# A nanobody against a cupin barrel protein

The target is a Cupin 2 conserved barrel domain-containing protein from Pseudomonadota, or possibly one domain of it.

Target sequence: MSAAPGPHRFDDVRVILAPNGTATTKAITPNFYAELDGEFNNFEGHILVMAHSFSEDWGMWEMHPMGDEIVVLQEGDVDFVLWRDGAEAVLNIQEPGSYVVVPQGVWHTARPHKKTSMIFFTPGQGTRNEATPG

Starting nanobody, numbered sequentially along the chain: QVQLVESGGGSVQAGGSLRLSCAASGYTYGILLMAWFRQAPGKGDERVAVISIDSGSANYADSVKGRFTISQDNAKNTVYLQMNSLKPEDTALYYCASAEHPHGSSEYDNWGQGTQVTVSS

The two are predicted to dock like this:
């Protein structure tokens, strides 16, 4: 339940939000993802809060079927791309603090113009990946 | 944790074929993506192919599209890279990676040690 409030860095420690709003800090280890399902009820209703940096286009489209995702720019310049109404909706993000809400079920990908760091609030249960959206 | 072991590398003449295998063990139920990378001498890493484990959907680097095919046998927790029409520039250490991360298309959690492919003129 309670851990030291911090300060923490996402490079070292991620946060899992339970359906009831309880926040658990979890250190990044080689077994991080293997432990999530067992420790958090198969990630049912949970949100993973983490930071991710990337310099290259994502190799796949992603979709989260069990909730909305929030993606916040820390730094960089990225085209965040949603698949909506049978077409790409490109959202260029380059002002730190800007964010996107990705609705449940919406396929998305990212195409950075330079090294980009974002914070993700991801409803990871049932996440899917495809080479093409839809 | 996931462990990845590659096999199938070797030497072949230009125009030939090889099939690489990457066997996964450990907590394989959480794997979302598997990919093949290569590192040629003096060059950075290149992601040559990626496959979605759930659907079998695949994507390829332009340099290998039409010549390489990634596929999977989920009963064996193994992905393959069929490499046809090989060229000397395909000479590299080939290694596989897996992602359990929801945004793992650009960041992979586990890496194999690699298998050498050498293509002679």
């Amino acid at each position: 339940m309670s851990a030291a409030p911090g300060p923490h860095r996402f490079d070292d420690v991620r946060v899992i939000l339970a359906p009831n709003g309880t926040a658990t800090t979890k250190a990044i280890t080689p077994n991080f993802y293997a432990e999530l399902d067992g420790e958090f009820n198969n990630f049912e209703g949970h949100i993973l809060v983490m930071a991710h940096s990337f310099s290259e286009d994502w190799g796949m489209w992603e979709m989260h079927p069990m909730g909305d995702e929030i993606v916040v720019l820390q730094e960089g310049d990225v085209d965040f791309v949603l698949w909506r109404d049978g077409a790409e909706a490109v959202l260029n993000i380059q002002e730190p603090g800007s964010y996107v809400v990705v609705p449940q079920g919406v396929w998305h990908t990212a195409r950075p113009h330079k090294k980009t760091s974002m914070i993700f609030f991801t409803p990871g249960q049932g996440t899917r990946n495809e080479a093409t959206p839809g | 944790q996931v462990q990845l072991v590659e096999s199938g590398g070797g030497s072949v003449q230009a125009g030939g074929s090889l099939r690489l295998s990457c066997a996964a063990s450990g907590y394989t139920y959480g794997i979302l993506l598997m990919a093949w990378f290569r590192q040629a001498p003096g060059k950075g890493d290149e992601r040559v192919a990626v496959i979605s484990i759930d659907s079998g959907s695949a994507n390829y680097a332009d340099s290998v599209k039409g010549r390489f095919t990634i596929s999977q046998d989920n009963a064996k927790n193994t992905v393959y890279l069929q490499m046809n029409s090989l060229k000397p520039e395909d000479t590299a250490l080939y290694y596989c990676a897996s992602a359990e991360h929801p945004h793992g298309s650009s960041e992979y959690d586990n890496w194999g040690q690699g298998t050498q492919v050498t293509v002679s003129s």

Nothing here has been measured: all structures and all effects on binding are computed predictions.

## Round 1: Ser57Ala

Ser57, in the binder's CDR2, rests against the target's Glu130 and hydrogen-bonds to it and to the backbone of Ala131. With alanine in its place, the binder is predicted to bind far worse than the parent, the best design so far.

Alanine still touches Glu130 but has no hydroxyl for hydrogen bonding, which probably accounts for much of the loss. The binder's CDR3 contacts also shift.

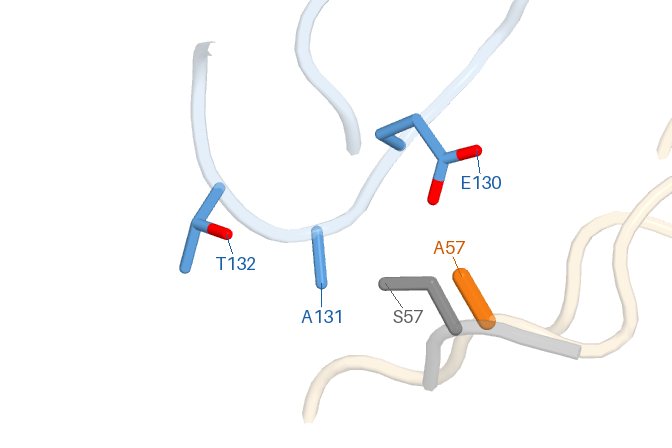
Ser57Ala beside the target's Glu130 and Ala131, with the old side chain in gray, the new one in orange and target residues in blue. Each close-up shows one of several predicted models, with close polar atoms joined by dashes; the text follows the consensus of the predictions, so the two can differ.

## Round 2: Ser106Asp

Ser106, in CDR3, hydrogen-bonds to the target's His52. The predicted outcome of Ser106Asp is essentially unchanged affinity, and the parent stays.

Aspartate bonds instead to the target backbone at Ser55 and Glu56, while the binder's His103 loses its bonds to the target's Glu62 and Glu69. Gains and losses may roughly cancel.

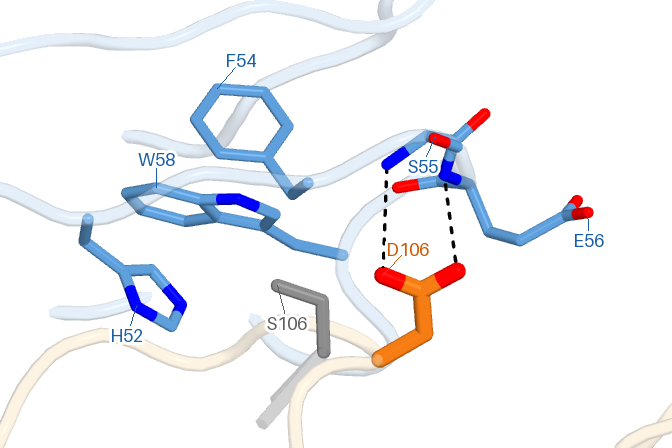
Ser106Asp with the target's His52, Ser55 and Glu56.

## Round 3: Asn59Leu

Asn59, in CDR2, hydrogen-bonds to the backbone of the target's Gly59 and lies against Ala131. The Asn59Leu variant is expected to lose affinity.

Leucine touches the target's Gly59, Met60 and Ala131. It is close to asparagine in size but nonpolar, and the extra packing apparently does not repay the lost backbone bond.

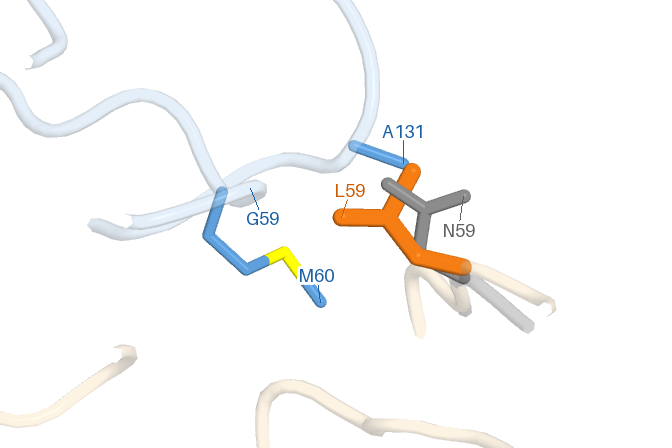
Asn59Leu with the target's Gly59, Met60 and Ala131.

## Round 4: Glu107Asp

Glu107, in CDR3, leans on the target's His52 and hydrogen-bonds to it. With aspartate here, modelled binding is about the same, and the replacement is not kept.

The shorter acid touches His52 without bonding to it. A new hydrogen bond from the binder's Ser106 to the target's Trp58 may compensate.

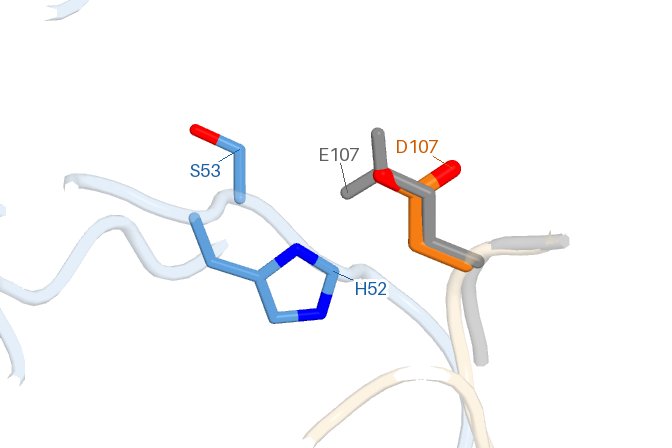
Glu107Asp beside the target's His52 and Ser53.

## Round 5: Ser55Arg

The binder's Ser55, in CDR2, hydrogen-bonds to the target's Glu130. The prediction for Ser55Arg is a loss of affinity.

Arginine might seem a natural partner for glutamate, but here it only packs against Glu130 and the target's Arg128. The lost hydrogen bond and repulsion from Arg128 are the likely costs.

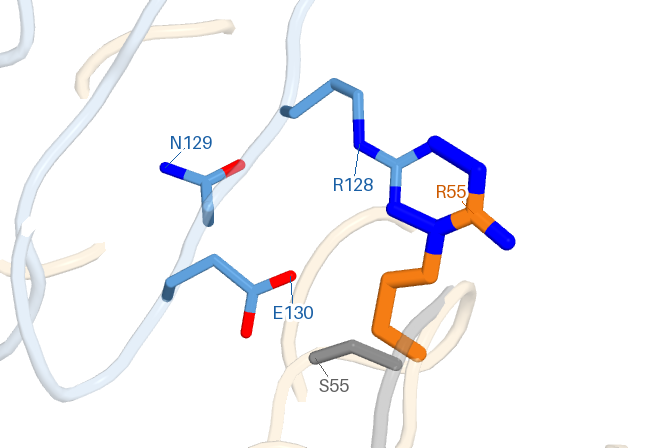
Ser55Arg with the target's Arg128 and Glu130.

## Round 6: Ser57Thr

Threonine adds a methyl group to Ser57, the binder residue bonded to the target's Glu130 and Ala131. This variant is expected to lose much of the parent's affinity.

The hydrogen bonds survive, so a hydroxyl alone is not enough. Packing on Glu130 disappears, as do contacts made by the binder's Ser52 and His103. The branched side chain may disturb a close fit, although the contacts do not fully explain so large a loss.

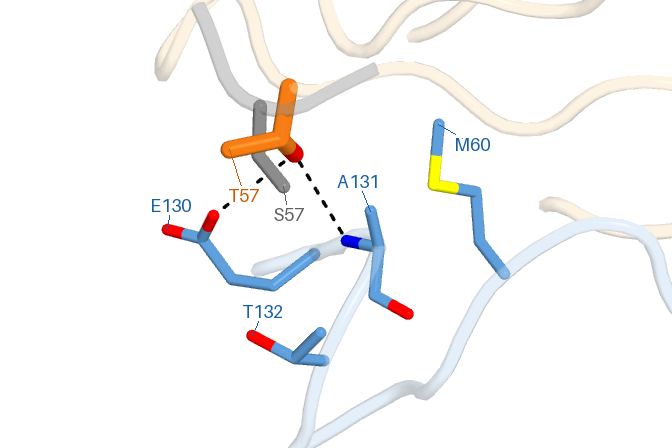
Ser57Thr with the target's Met60, Glu130 and Ala131.

## Round 7: Ser57Trp

Tryptophan puts a large aromatic ring where the binder's Ser57 meets the target's Glu130 and Ala131. With it in place, the binder is predicted to bind far worse.

The complex cannot be modelled reliably, so new contacts are unknown. The ring presumably needs more room than the site offers.

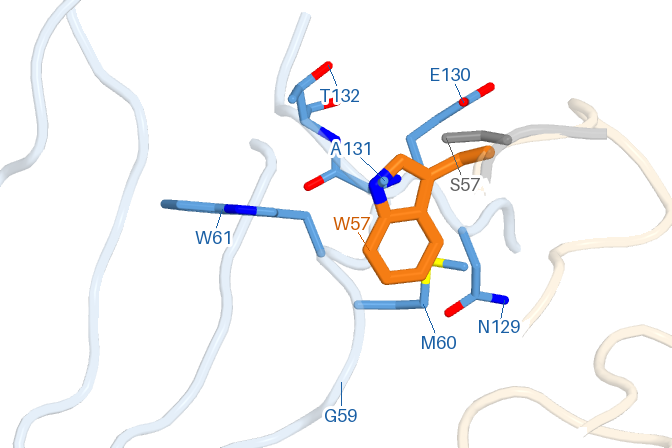
Ser57Trp laid onto the parent's pose, near the target's Met60, Glu130 and Ala131.

## Round 8: His101Ile

His101, in CDR3, sits against the target's Tyr33 and Met50. The computed outcome of His101Ile is weaker binding.

Isoleucine leaves Met50 and only grazes Tyr33, and the binder's His103 and Ser105 also lose contacts. A flat ring may fit this surface, and support the loop, better than a branched aliphatic group.

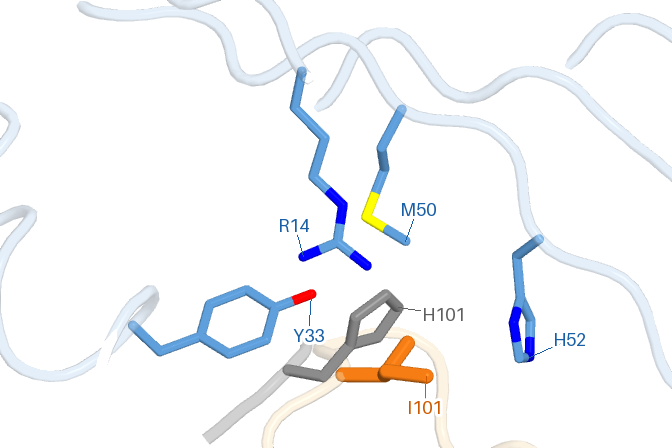
His101Ile with the target's Tyr33 and Met50.

## Round 9: Asp54Glu

Asp54, in CDR2, hardly reaches the target's Arg128. The Asp54Glu variant is expected to keep about the parent's affinity and is not carried forward.

The longer acid forms a salt bridge with Arg128, but the binder's His103 loses contact with the target's Trp58 and its bond to Glu62. These changes may offset each other, or the bridge may be worth little against competing water.

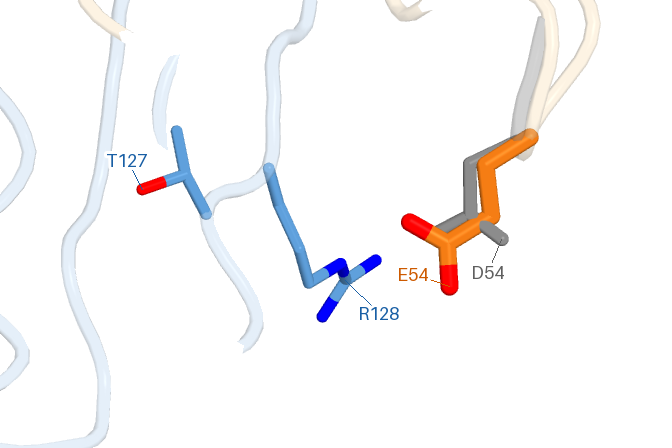
Asp54Glu beside the target's Thr127 and Arg128.

## Round 10: Ser57Met

Methionine offers a flexible, unbranched chain in place of the binder's Ser57 and its bonds to the target's Glu130 and Ala131. Modelled binding is far worse with this replacement.

No dependable binding geometry emerges. Flexibility apparently cannot make up for added bulk and a missing hydroxyl.

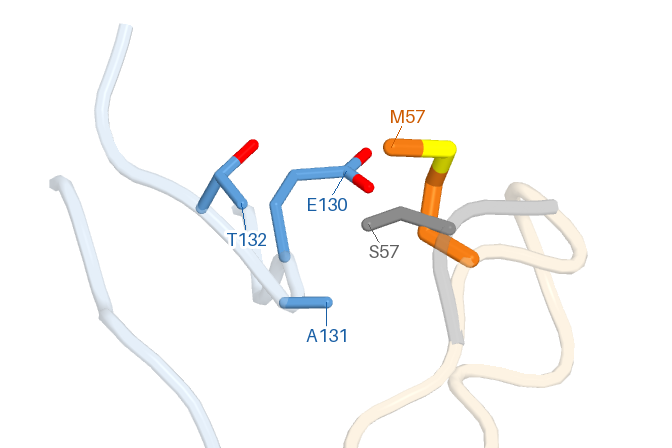
Ser57Met with the target's Glu130, Ala131 and Thr132.

## Round 11: Ser57Lys

Lysine brings a positive charge to the binder's position 57, where serine bonds to the target's acidic Glu130 and to Ala131. The predicted outcome is a large loss of affinity.

The binder's placement is again uncertain. Taken together, the replacements here suggest that the site needs both the hydroxyl and the small size of serine.

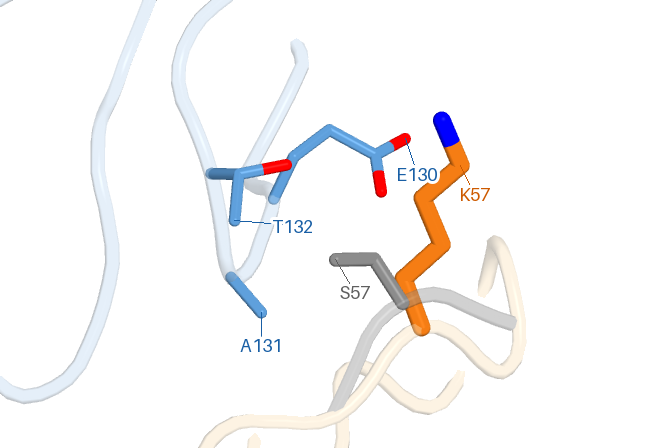
Ser57Lys with the target's Glu130, Ala131 and Thr132.

## Round 12: Ser55Lys

Lysine now replaces the binder's Ser55, a hydrogen-bond partner of the target's Glu130. The variant is expected to bind far more weakly than the parent.

Like arginine, lysine touches Glu130 without bonding and brings positive charge near the target's Arg128, so the same explanation probably applies. The binder's Gln1 also loses its backbone bond to the target's Asn31. Why lysine fares worse than arginine is unclear.

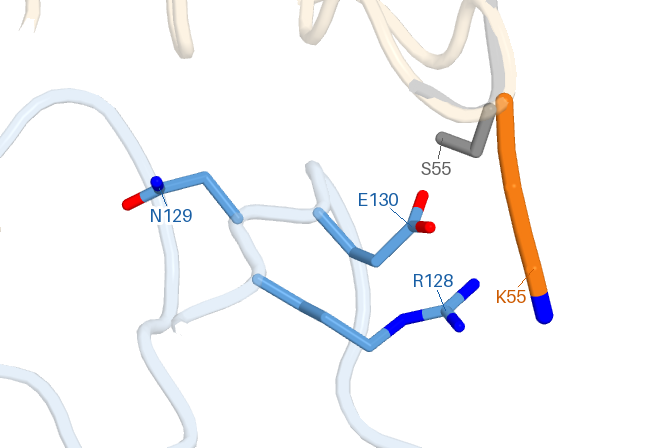
Ser55Lys with the target's Arg128 and Glu130.

## Round 13: Asp109Glu

Asp109, in CDR3, makes only glancing contact with the target's Tyr33. With glutamate in its place, predicted binding is about the same, and the parent stays.

Contact with Tyr33 remains marginal. Lengthening the acid seems to bring no useful partner within reach.

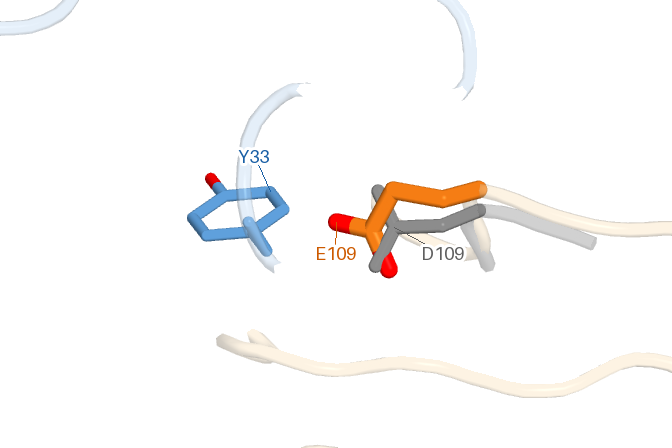
Asp109Glu beside the target's Tyr33.

## Round 14: Ser105Pro

Ser105, in CDR3, lies against the target's Trp58 and Gly59. The computed outcome of Ser105Pro is a gain of affinity, making this variant the new parent.

Proline packs against Trp58 and Met60. The binder's His103 now touches the target's Leu48, and Glu107 forms a salt bridge with the target's Arg14, although His103's backbone bond to His52 and some CDR2 packing are lost. Proline's nonpolar ring probably suits these hydrophobic neighbours, and its rigidity may steady the loop.

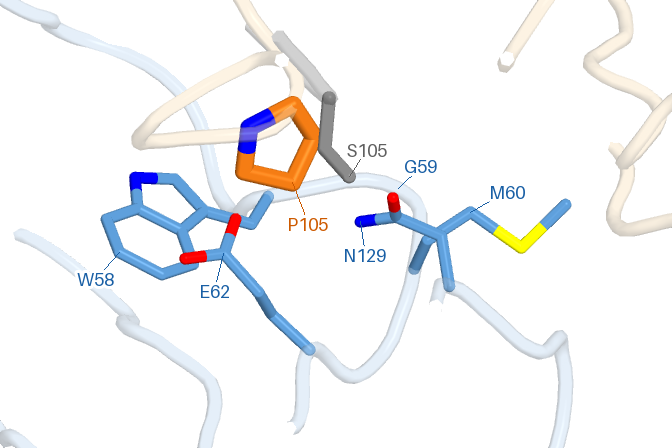
Ser105Pro with the target's Trp58, Gly59 and Met60.

## Round 15: Glu107Asp with Pro105 present

In the new parent, the binder's Glu107 pairs with the target's Arg14 as well as bonding to His52. The Glu107Asp variant is expected to keep roughly the same affinity and is not adopted.

Aspartate loses the salt bridge and the hydrogen bond, retaining only packing on His52. This suggests that neither interaction contributes much on balance.

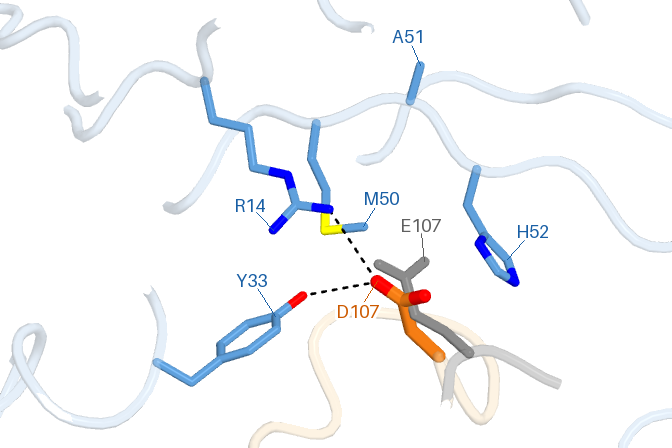
Glu107Asp with the target's Arg14 and His52.

## Round 16: Asp109Arg

The binder's Asp109 now rests on the target's Tyr33. With arginine in its place, the binder is predicted to bind better, and the replacement joins Pro105 in the parent.

Arginine keeps the Tyr33 contact and hydrogen-bonds to the backbone of the target's Thr29. It combines reach with hydrogen-bond donors, which may explain why it helps where glutamate did not.

Changes elsewhere may also contribute. The binder's framework Arg47 gains a salt bridge and a backbone bond with the target's Glu56, and Ser106 gains a backbone bond with the target's His52. Meanwhile, the binder's Leu33 and Ser52 lose their hold on the target's Asn129, and Gln1 loses its bond to Asn31.

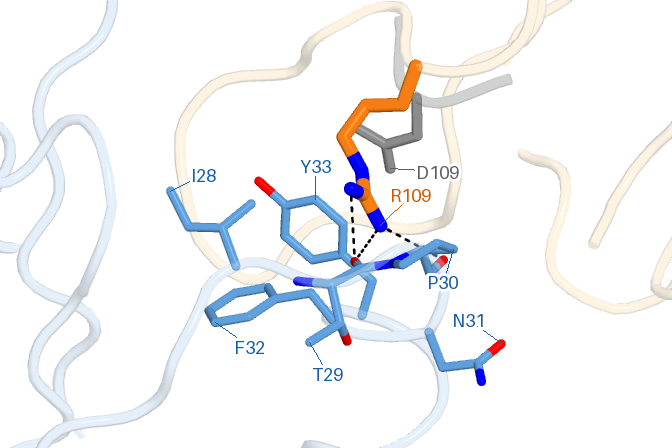
Asp109Arg with the target's Thr29, Pro30 and Tyr33.

## Round 17: Val50Asp

Val50, in CDR2, packs against the target's Gly59 and Met60. The prediction for Val50Asp is a large loss of affinity.

The variant yields no trustworthy model of the complex. A carboxylate pressed against this nonpolar patch would probably shed water without finding a compensating partner.

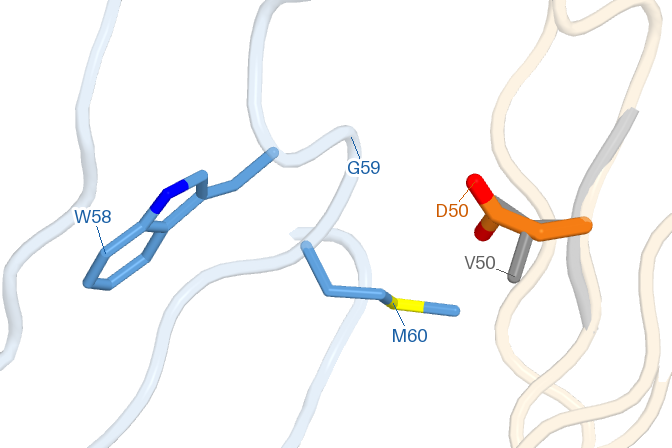
Val50Asp laid onto the parent's pose, beside the target's Trp58, Gly59 and Met60.

## Round 18: Ser52Asn

In the current parent, Ser52 of CDR2 only brushes the target's Met60 and Asn129. The Ser52Asn variant is expected to gain affinity and is carried forward.

Asparagine hydrogen-bonds to the backbone of Asn129, as serine did in the starting design. Its longer reach plausibly closes the gap that appeared with Asp109Arg.

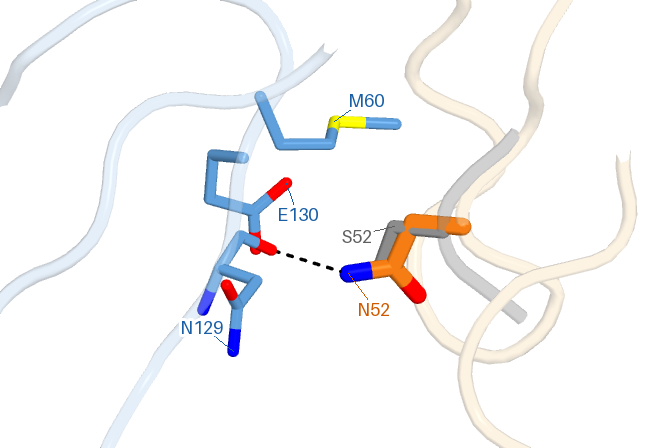
Ser52Asn with the target's Met60 and Asn129.

## The resulting design

The best design combines Ser105Pro, Asp109Arg and Ser52Asn. It is predicted to bind far better than the starting nanobody, and its interface is modelled with confidence.

Final sequence: QVQLVESGGGSVQAGGSLRLSCAASGYTYGILLMAWFRQAPGKGDERVAVINIDSGSANYADSVKGRFTISQDNAKNTVYLQMNSLKPEDTALYYCASAEHPHGPSEYRNWGQGTQVTVSS

CDR3 sits differently in this model. Pro105 lies against the target's Met50, His52, Trp58 and Phe120, much of the surface first occupied by the binder's His103. That histidine now touches the target's Leu36, Phe43 and Gly124 and hydrogen-bonds to Asp37. The rearrangement cannot be assigned to any single replacement.

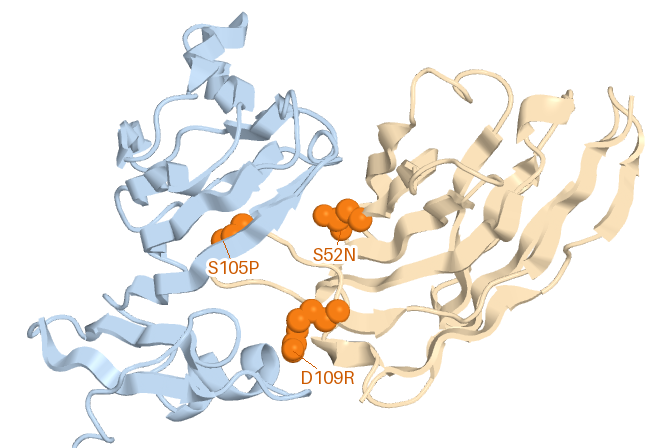
The whole final complex, with the target in pale blue, the binder in pale orange and the side chains that differ from the start as orange spheres.

## What this target wants from a binder

Along the target's Asn129 to Ala131, the predictions favor compact hydrogen-bonding side chains in CDR2: asparagine at 52 and serine at 55 and 57. Position 57 appears especially strict, rejecting even threonine. Beside the target's Gly59 and Met60, they favor nonpolar valine at binder position 50 and asparagine at 59 for its bond to the target backbone.

In CDR3, they favor proline at 105 against the hydrophobic surface around the target's Trp58, and arginine at 109 to lie on Tyr33 and reach the backbone of Thr29 and Pro30. Histidine is preferred to isoleucine at 101, at least in the starting loop. Binder positions 54, 106 and 107 tolerate the acidic replacements tried, without predicted benefit.

The changes to avoid are replacing the binder's Ser57, putting positive charge at 55 near the target's Arg128, placing an acid at 50, and trading the amide at 59 for hydrophobic packing.